# Fitting a nanobody to an acidic, tyrosine-rich surface

How does a protein grip a surface made largely of carboxylates and aromatic rings? Carboxylates give up their water reluctantly, while tyrosines offer both flat faces and hydrogen-bonding hydroxyls. This site on a DUF4377 domain-containing protein from Flavobacteriaceae mixes the two, mostly along β-strands. All structures and binding outcomes here are computed, and none is measured.

Target: MKAFILLFTLASLGFTKITQETVTMKASFDGFEDGYYYFTDEEDNNFYFETISKEAAEKYNLLEDEFIGETFEVTYKIETKTDENDEEYESYSIVKLQLIEEE

Starting nanobody: QVQLQESGGGLVQPGGSLRLSCAASGFPFRFFSMYWVRQAPEKGLEWVSTISSKRGTPYYKDSVKGRFTVSRDNAKNTLYLQMNSLKPEDAAQYYCAKERQPIGPANLENVPYDYRGQGTQVTVSS

Predicted starting complex, target first:
Amino acid sequence: MKAFILLFTLASLGFTKITQETVTMKASFDGFEDGYYYFTDEEDNNFYFETISKEAAEKYNLLEDEFIGETFEVTYKIETKTDENDEEYESYSIVKLQLIEEE
Amino acid sequence: QVQLQESGGGLVQPGGSLRLSCAASGFPFRFFSMYWVRQAPEKGLEWVSTISSKRGTPYYKDSVKGRFTVSRDNAKNTLYLQMNSLKPEDAAQYYCAKERQPIGPANLENVPYDYRGQGTQVTVSS
Repeated sequence: MKAFILLFTLASLGFTKITQETVTMKASFDGFEDGYYYFTDEEDNNFYFETISKEAAEKYNLLEDEFIGETFEVTYKIETKTDENDEEYESYSIVKLQLIEEE
Repeated sequence: QVQLQESGGGLVQPGGSLRLSCAASGFPFRFFSMYWVRQAPEKGLEWVSTISSKRGTPYYKDSVKGRFTVSRDNAKNTLYLQMNSLKPEDAAQYYCAKERQPIGPANLENVPYDYRGQGTQVTVSS
């Protein structure tokens, strides 16, 4: 009895929490390509963001080369979305950007 | 559509060398870390090497350090694995793989990649 209940509840809890959290990281901007914004963090992890907030886009024009190689404090969120085949996927969205000057 | 195609495998004697290649398409290769993994008969999938995207920082499984060298040519969308001093235990089907993004702070999945190629066979015989 206990083993079945614990396994069921752990699986359910883990899925719900992830979709609503924002995360902040330090990462450099690699470029915009094919509708995605690409960043690399300090640990060489790669991120690609599907969308960017209006606030961040107006503050930094990432569609041009000006900011390639620059380091940002990136605040982003992760949402579960459904593609045209009814398959779920994780969508990354930039909420806020702040340029980090040289270091 | 993401495609990864490995090549360069073959039959070598112990102490021999091979150079594997992985041709990538359908994604902006230069922005992704890439993996080499291998699978021997009746064994699970084993991580061999990683190379980061723009910095090109290599990482190796302890048993291959000093013998294997991972590299990439971002202009050609190609990943390489130079394998020297090959041993019988290196015999396996070798695959390249495209890195996946981290999933939130809770990281609920153990798989480090989204896509894997069909592989190339490396055979080491005395």

Residues are numbered sequentially along each chain, without an antibody numbering scheme. Every substitution is in the binder, and each step builds on, and is compared with, the best design so far.

## The three binding loops

Step 1 is F32Y+S52G. In CDR1, F32 rests against target Y38 and Y48; in CDR2, S52 grazes target D44. The variant is a better predicted binder, and both substitutions are kept. Y32 retains the ring contacts and adds a hydrogen bond to target Y38, while the backbones of binder K54, G56 and T57 gain hydrogen bonds to D44. Glycine may let CDR2 settle around that carboxylate, though this step cannot divide the credit.

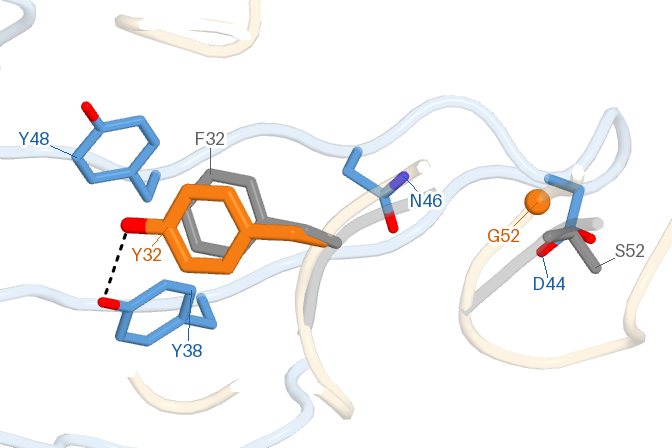
F32Y+S52G near target Y38, D44 and Y48, with old side chains gray, new ones orange and target residues blue. These views use one predicted model apiece and draw its polar contacts as dashes; a bond that most other predictions lack is treated as absent in the text.

Step 2, A106Y, enlarges a CDR3 residue whose backbone hydrogen-bonds to target N45. Predicted affinity is essentially unchanged, so alanine stays. The tyrosine lies against N45 but the hydrogen bond is gone, perhaps an even trade.

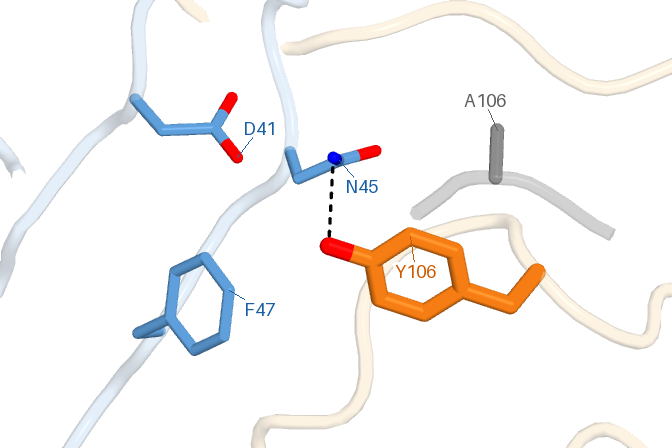
A106Y beside target D41, N45 and F47.

Step 3, S53R, replaces a CDR2 serine that hydrogen-bonds to target N46. The result is expected to be a far weaker binder. No reliable bound arrangement emerges, but arginine is plausibly too long for the space the serine occupies.

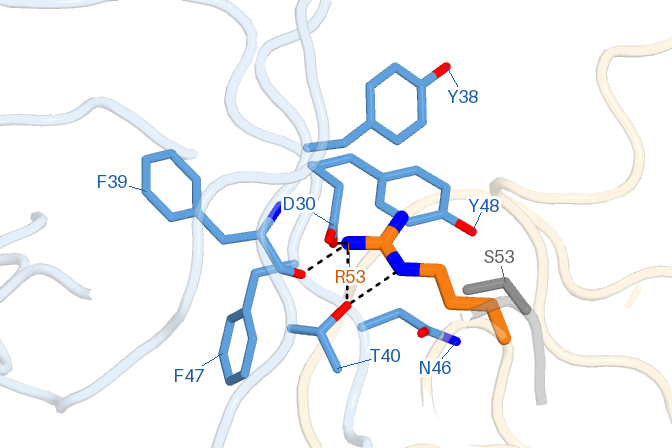
S53R among target D30, Y38, T40 and N46.

Step 4 combines S53N+Q101D+P105S. S53 bonds to target N46; in CDR3, Q101 bonds to the backbone of target E90 and touches Y92, while P105 brushes target N45. Predicted affinity is much lower. The complex cannot be modelled with confidence, and any of the three substitutions could be responsible.

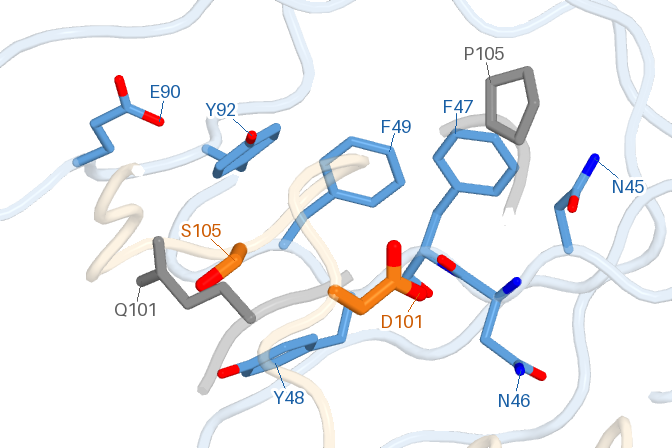
Q101D and P105S, overlaid on the earlier pose, near target N45, E90 and Y92.

In step 5, P28K+R55Y, the CDR1 proline starts against target E33 and Y38. The CDR2 arginine bonds to the backbone of target D41 and E42 and contacts E42 and D44. This pair gives a poorer predicted binder. K28 forms salt bridges with target E33 and D34, but Y55, now against T40 and D44, lacks arginine's bonds to the target backbone. Binder Y32 also loses target Y38, and binder P102 loses target F47. The new charge pairs apparently cannot repay these losses.

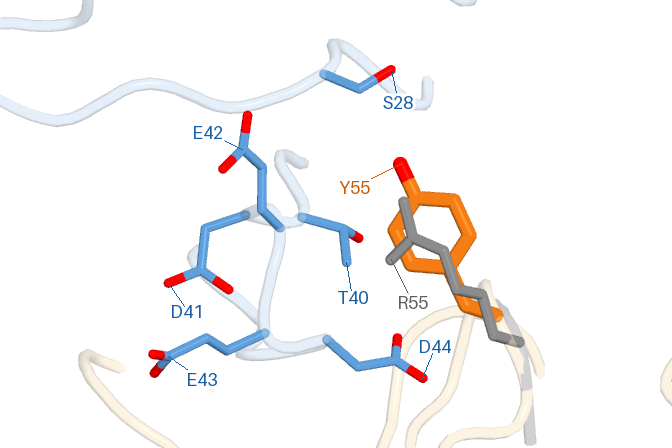
R55Y alongside target T40, D41, E42 and D44.

Step 6, P28N+P102Y, exchanges two prolines: P28, next to target E33 and Y38, and CDR3's P102, nestled against target N46, F47 and Y48. Predicted affinity is lower. With the binder's placement uncertain, contacts cannot explain the loss or assign it to either substitution.

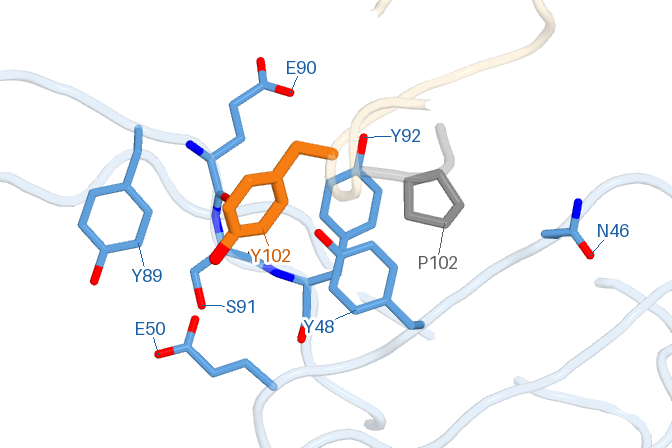
P102Y, superimposed on the earlier pose, near target N46, Y48 and Y92.

Step 7 is Y32A+T57R. Y32 engages target Y38 and Y48, and CDR2's T57 holds target D44 through both side chain and backbone. The variant is expected to be a weaker binder. There is no dependable model of its complex; removing the ring or disturbing the hold on D44 could each be costly.

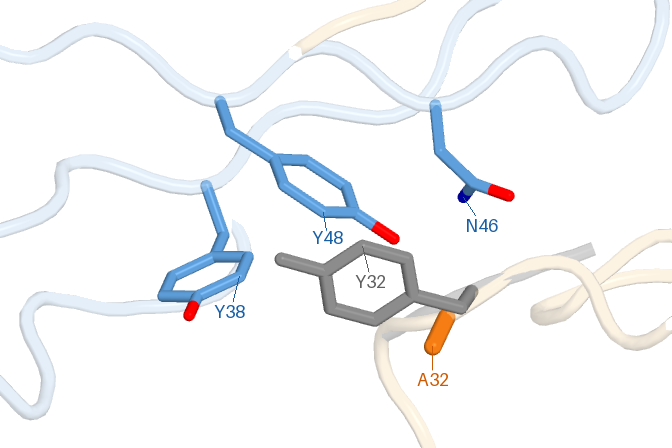
Y32A facing target Y38, N46 and Y48.

Step 8, P102G, removes the proline ring that lies against target N46, F47 and Y48. Predicted affinity is higher, and G102 joins the best design so far. Glycine only skims target F47, Y48 and Y92, so its contacts do not explain the gain. Proline may have held CDR3 in a less suitable shape.

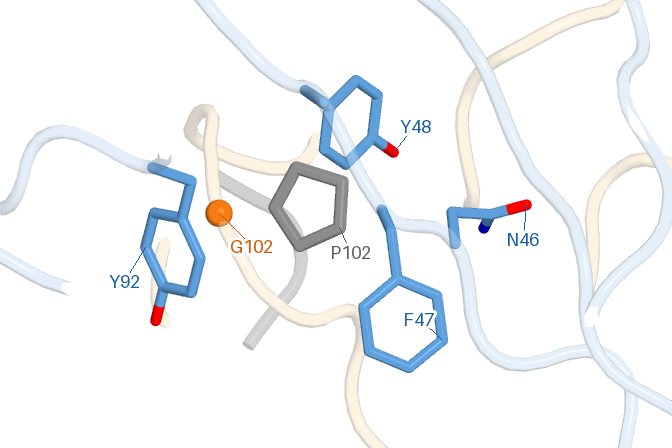
P102G next to target N46, F47, Y48 and Y92.

## CDR2 and target D44 and N46

Step 9 makes G52S+S53G+Q101Y. G52 lightly touches target D44, S53 bonds to target N46, and Q101 now just reaches target Y36. The combination is a poorer predicted binder. S52 bonds to D44 and Y101 meets target Y89, but G53 cannot keep the bond to N46. Binder K54 and G56 lose their backbone bonds to D44, and binder R55 loses its packing with target E42. A loosened CDR2 is a plausible cause, though no substitution is isolated.

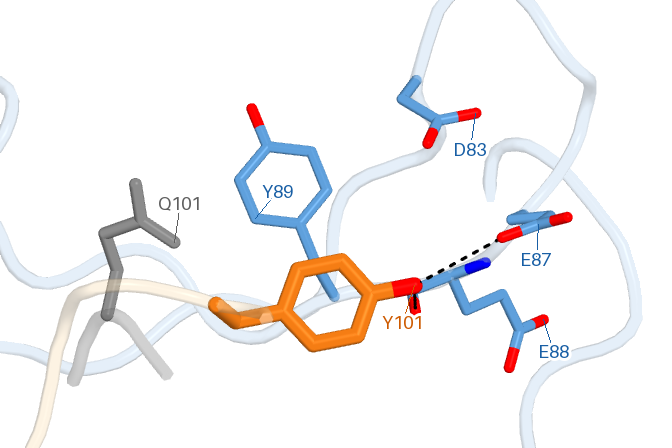
Q101Y near target E88 and Y89, with the old binder overlaid on the new pose.

Step 10 is G52S alone, at the glycine bordering target D44. Predicted affinity is lower. Serine gains a hydrogen bond to D44, yet binder T57 loses its backbone bond and packing there, and binder Y59 loses its bond to the backbone of target E43. This supports a role for glycine in step 1: a side chain here seems to cost its neighbors more than it contributes.

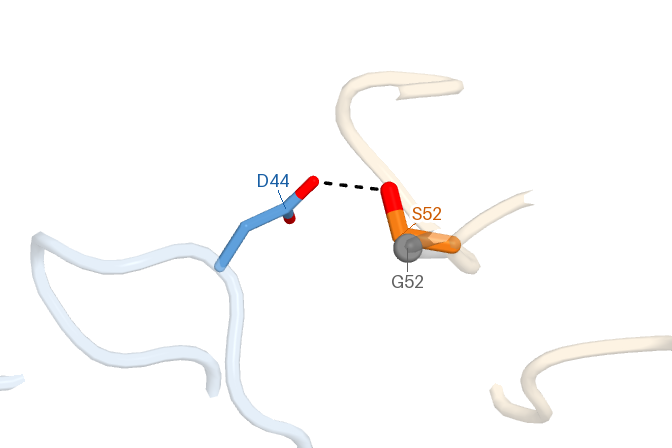
G52S beside target D44.

Step 11, S53H, puts a ring in place of the hydroxyl that bonds to target N46. It yields a far poorer predicted binder. Histidine still touches N46 but bonds to target T40 instead. Binder S33 loses its own bond to N46, and binder R55 loses contacts with target D41 and E42. As with arginine, extra bulk probably disrupts a close-fitting polar network.

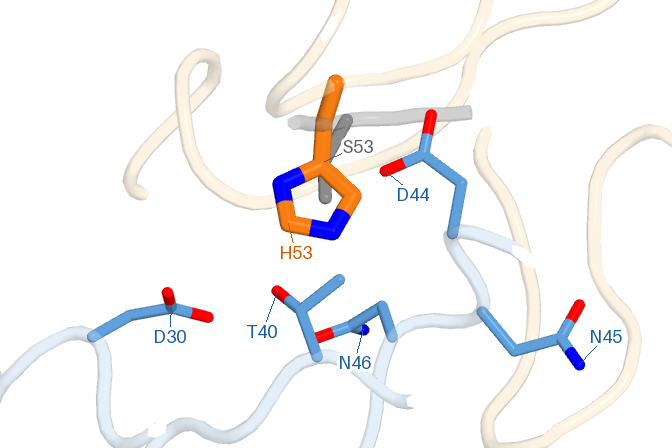
S53H among target T40, D44 and N46.

## CDR3, its neighbors and the target's tyrosines

Step 12 is P28T+G102D+G104A. P28 sits against target E33, G102 skims target F47, Y48 and Y92, and G104 pairs backbone to backbone with target N46. The variant is expected to be a much stronger binder, and all three substitutions carry forward. The binder shifts position: T28 bonds to E33, D102 lies against target Y89, and A104 has no lasting contact. Binder S53 gains a backbone bond to N46, while binder R30 gives up its salt bridge with E33. The benefit may come from the new seating as a whole.

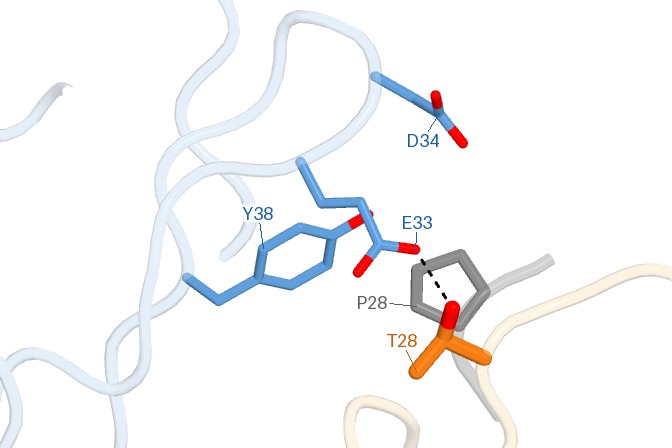
P28T near target E33, D34 and Y38.

Step 13 introduces G52S+Q101Y+V111A. G52 grazes target D44 and N46, Q101 now rests on target Y36 and Y48, and CDR3's V111 makes no consistent contact. Predicted affinity is far lower, and the binder finds no convincing placement. Serine at 52 was unfavorable alone, but the other substitutions may contribute.

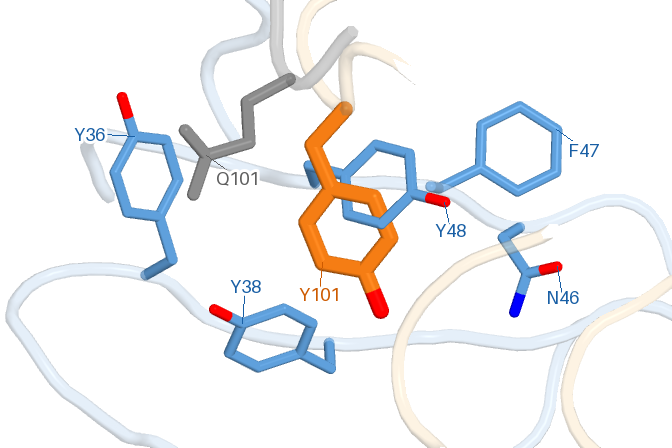
Q101Y, placed on the earlier pose, near target Y36, Y38 and Y48.

Step 14, D102G, removes the side chain lying against target Y89. This is a much poorer predicted binder. The pose changes, and G102 pairs with the backbone of target Y48. Aspartate therefore matters in this design, despite the target's acidity. Glycine may relieve a constraint of proline, whereas aspartate may also steady the loop against Y89.

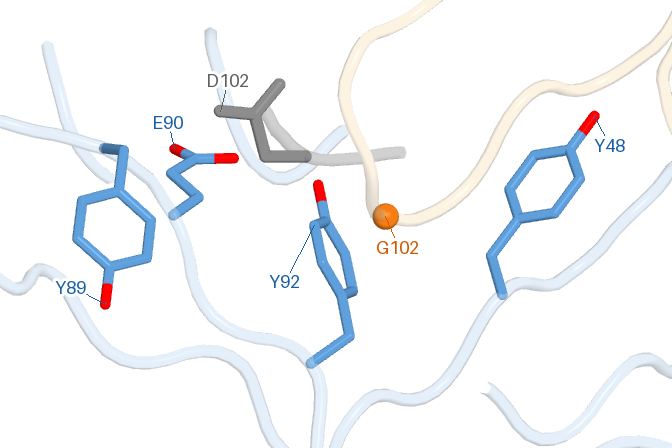
D102G with target Y48, Y89, E90 and Y92.

Step 15, G52S+D102G, alters both the glycine near target D44 and N46 and the aspartate on target Y89. The result is expected to be a far weaker binder. Its bound geometry is unresolved, but the outcome agrees with each substitution's effect alone.

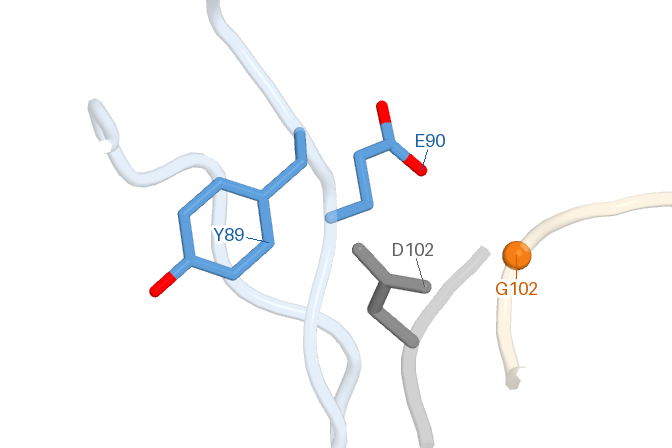
D102G, overlaid on the earlier pose, beside target Y89 and E90.

Step 16 is S53G+Q101Y+A104G. S53 bonds to target N46 through side chain and backbone, Q101 contacts target Y36 and Y48, and A104 has no stable partner. Predicted affinity is much lower, with no trustworthy complex to inspect. S53G and Q101Y have appeared only in unfavorable combinations, so their separate costs are unknown.

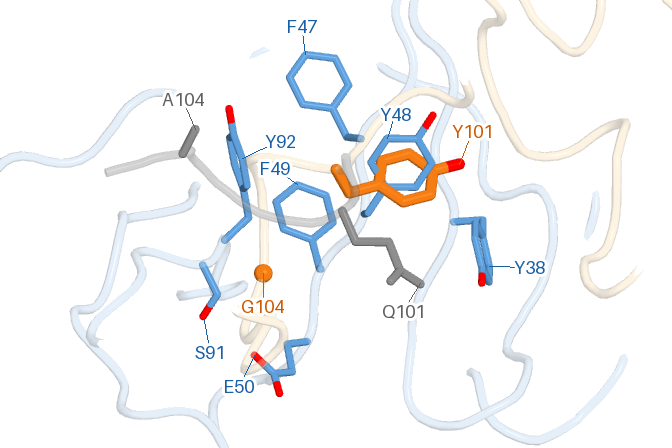
Q101Y and A104G, superimposed on the earlier pose, near target F47, Y48 and Y92.

Step 17, I103V, trims a CDR3 residue that fits against target I78, E90 and Y92 and pairs with the E90 backbone. The variant is a poorer predicted binder, so isoleucine stays. Valine retains only a faint contact with E90, suggesting that isoleucine's extra carbon provides packing that also holds the backbone in place.

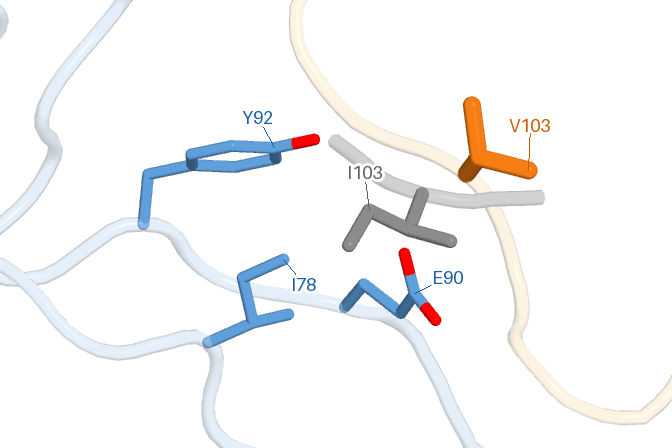
I103V against target I78, E90 and Y92.

## The whole interface

The best design overall comes from step 12. It carries P28T+F32Y+S52G+P102D+G104A relative to the start, is expected to be a far stronger binder, and has a confidently modelled interface.

Final nanobody: QVQLQESGGGLVQPGGSLRLSCAASGFTFRFYSMYWVRQAPEKGLEWVSTIGSKRGTPYYKDSVKGRFTVSRDNAKNTLYLQMNSLKPEDAAQYYCAKERQDIAPANLENVPYDYRGQGTQVTVSS

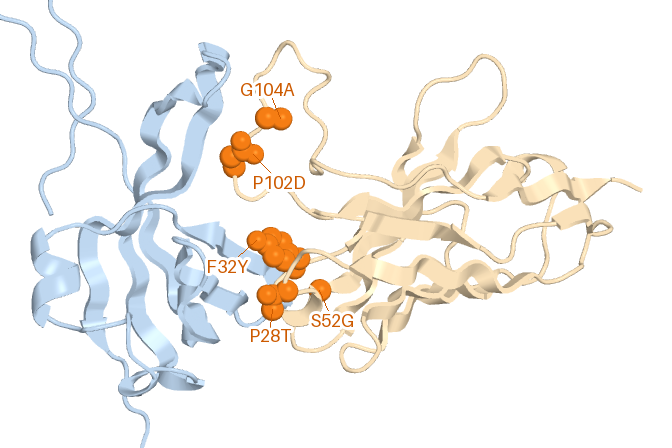
The final complex, with the target pale blue, the binder pale orange and side chains that differ from the start as orange spheres.

The predictions favor a CDR2 that surrounds target D44 with backbone hydrogen bonds from binder residues 54 to 57, helped by glycine at 52. Small serines at binder 33 and 53 hold target N46. Positive charge has specific partners: binder K54 pairs with target D30, and binder R55 reaches the backbone of target D41.

In CDR1, the favored design sets aromatic F31 and Y32 against target Y38, with Y32 also on target Y48 and polar T28 bonding to target E33, although neither T28 nor Y32 was tested alone. In CDR3, the predictions prefer aspartate at 102 against target Y89 and the full reach of isoleucine at 103 toward target I78 and Y92.

They argue against bulk at binder 53, serine at 52, a return to glycine at 102 and a shorter side chain at 103. On this surface, a new hydrogen bond or salt bridge does not by itself raise predicted affinity; it has to be weighed against what the neighboring residues lose.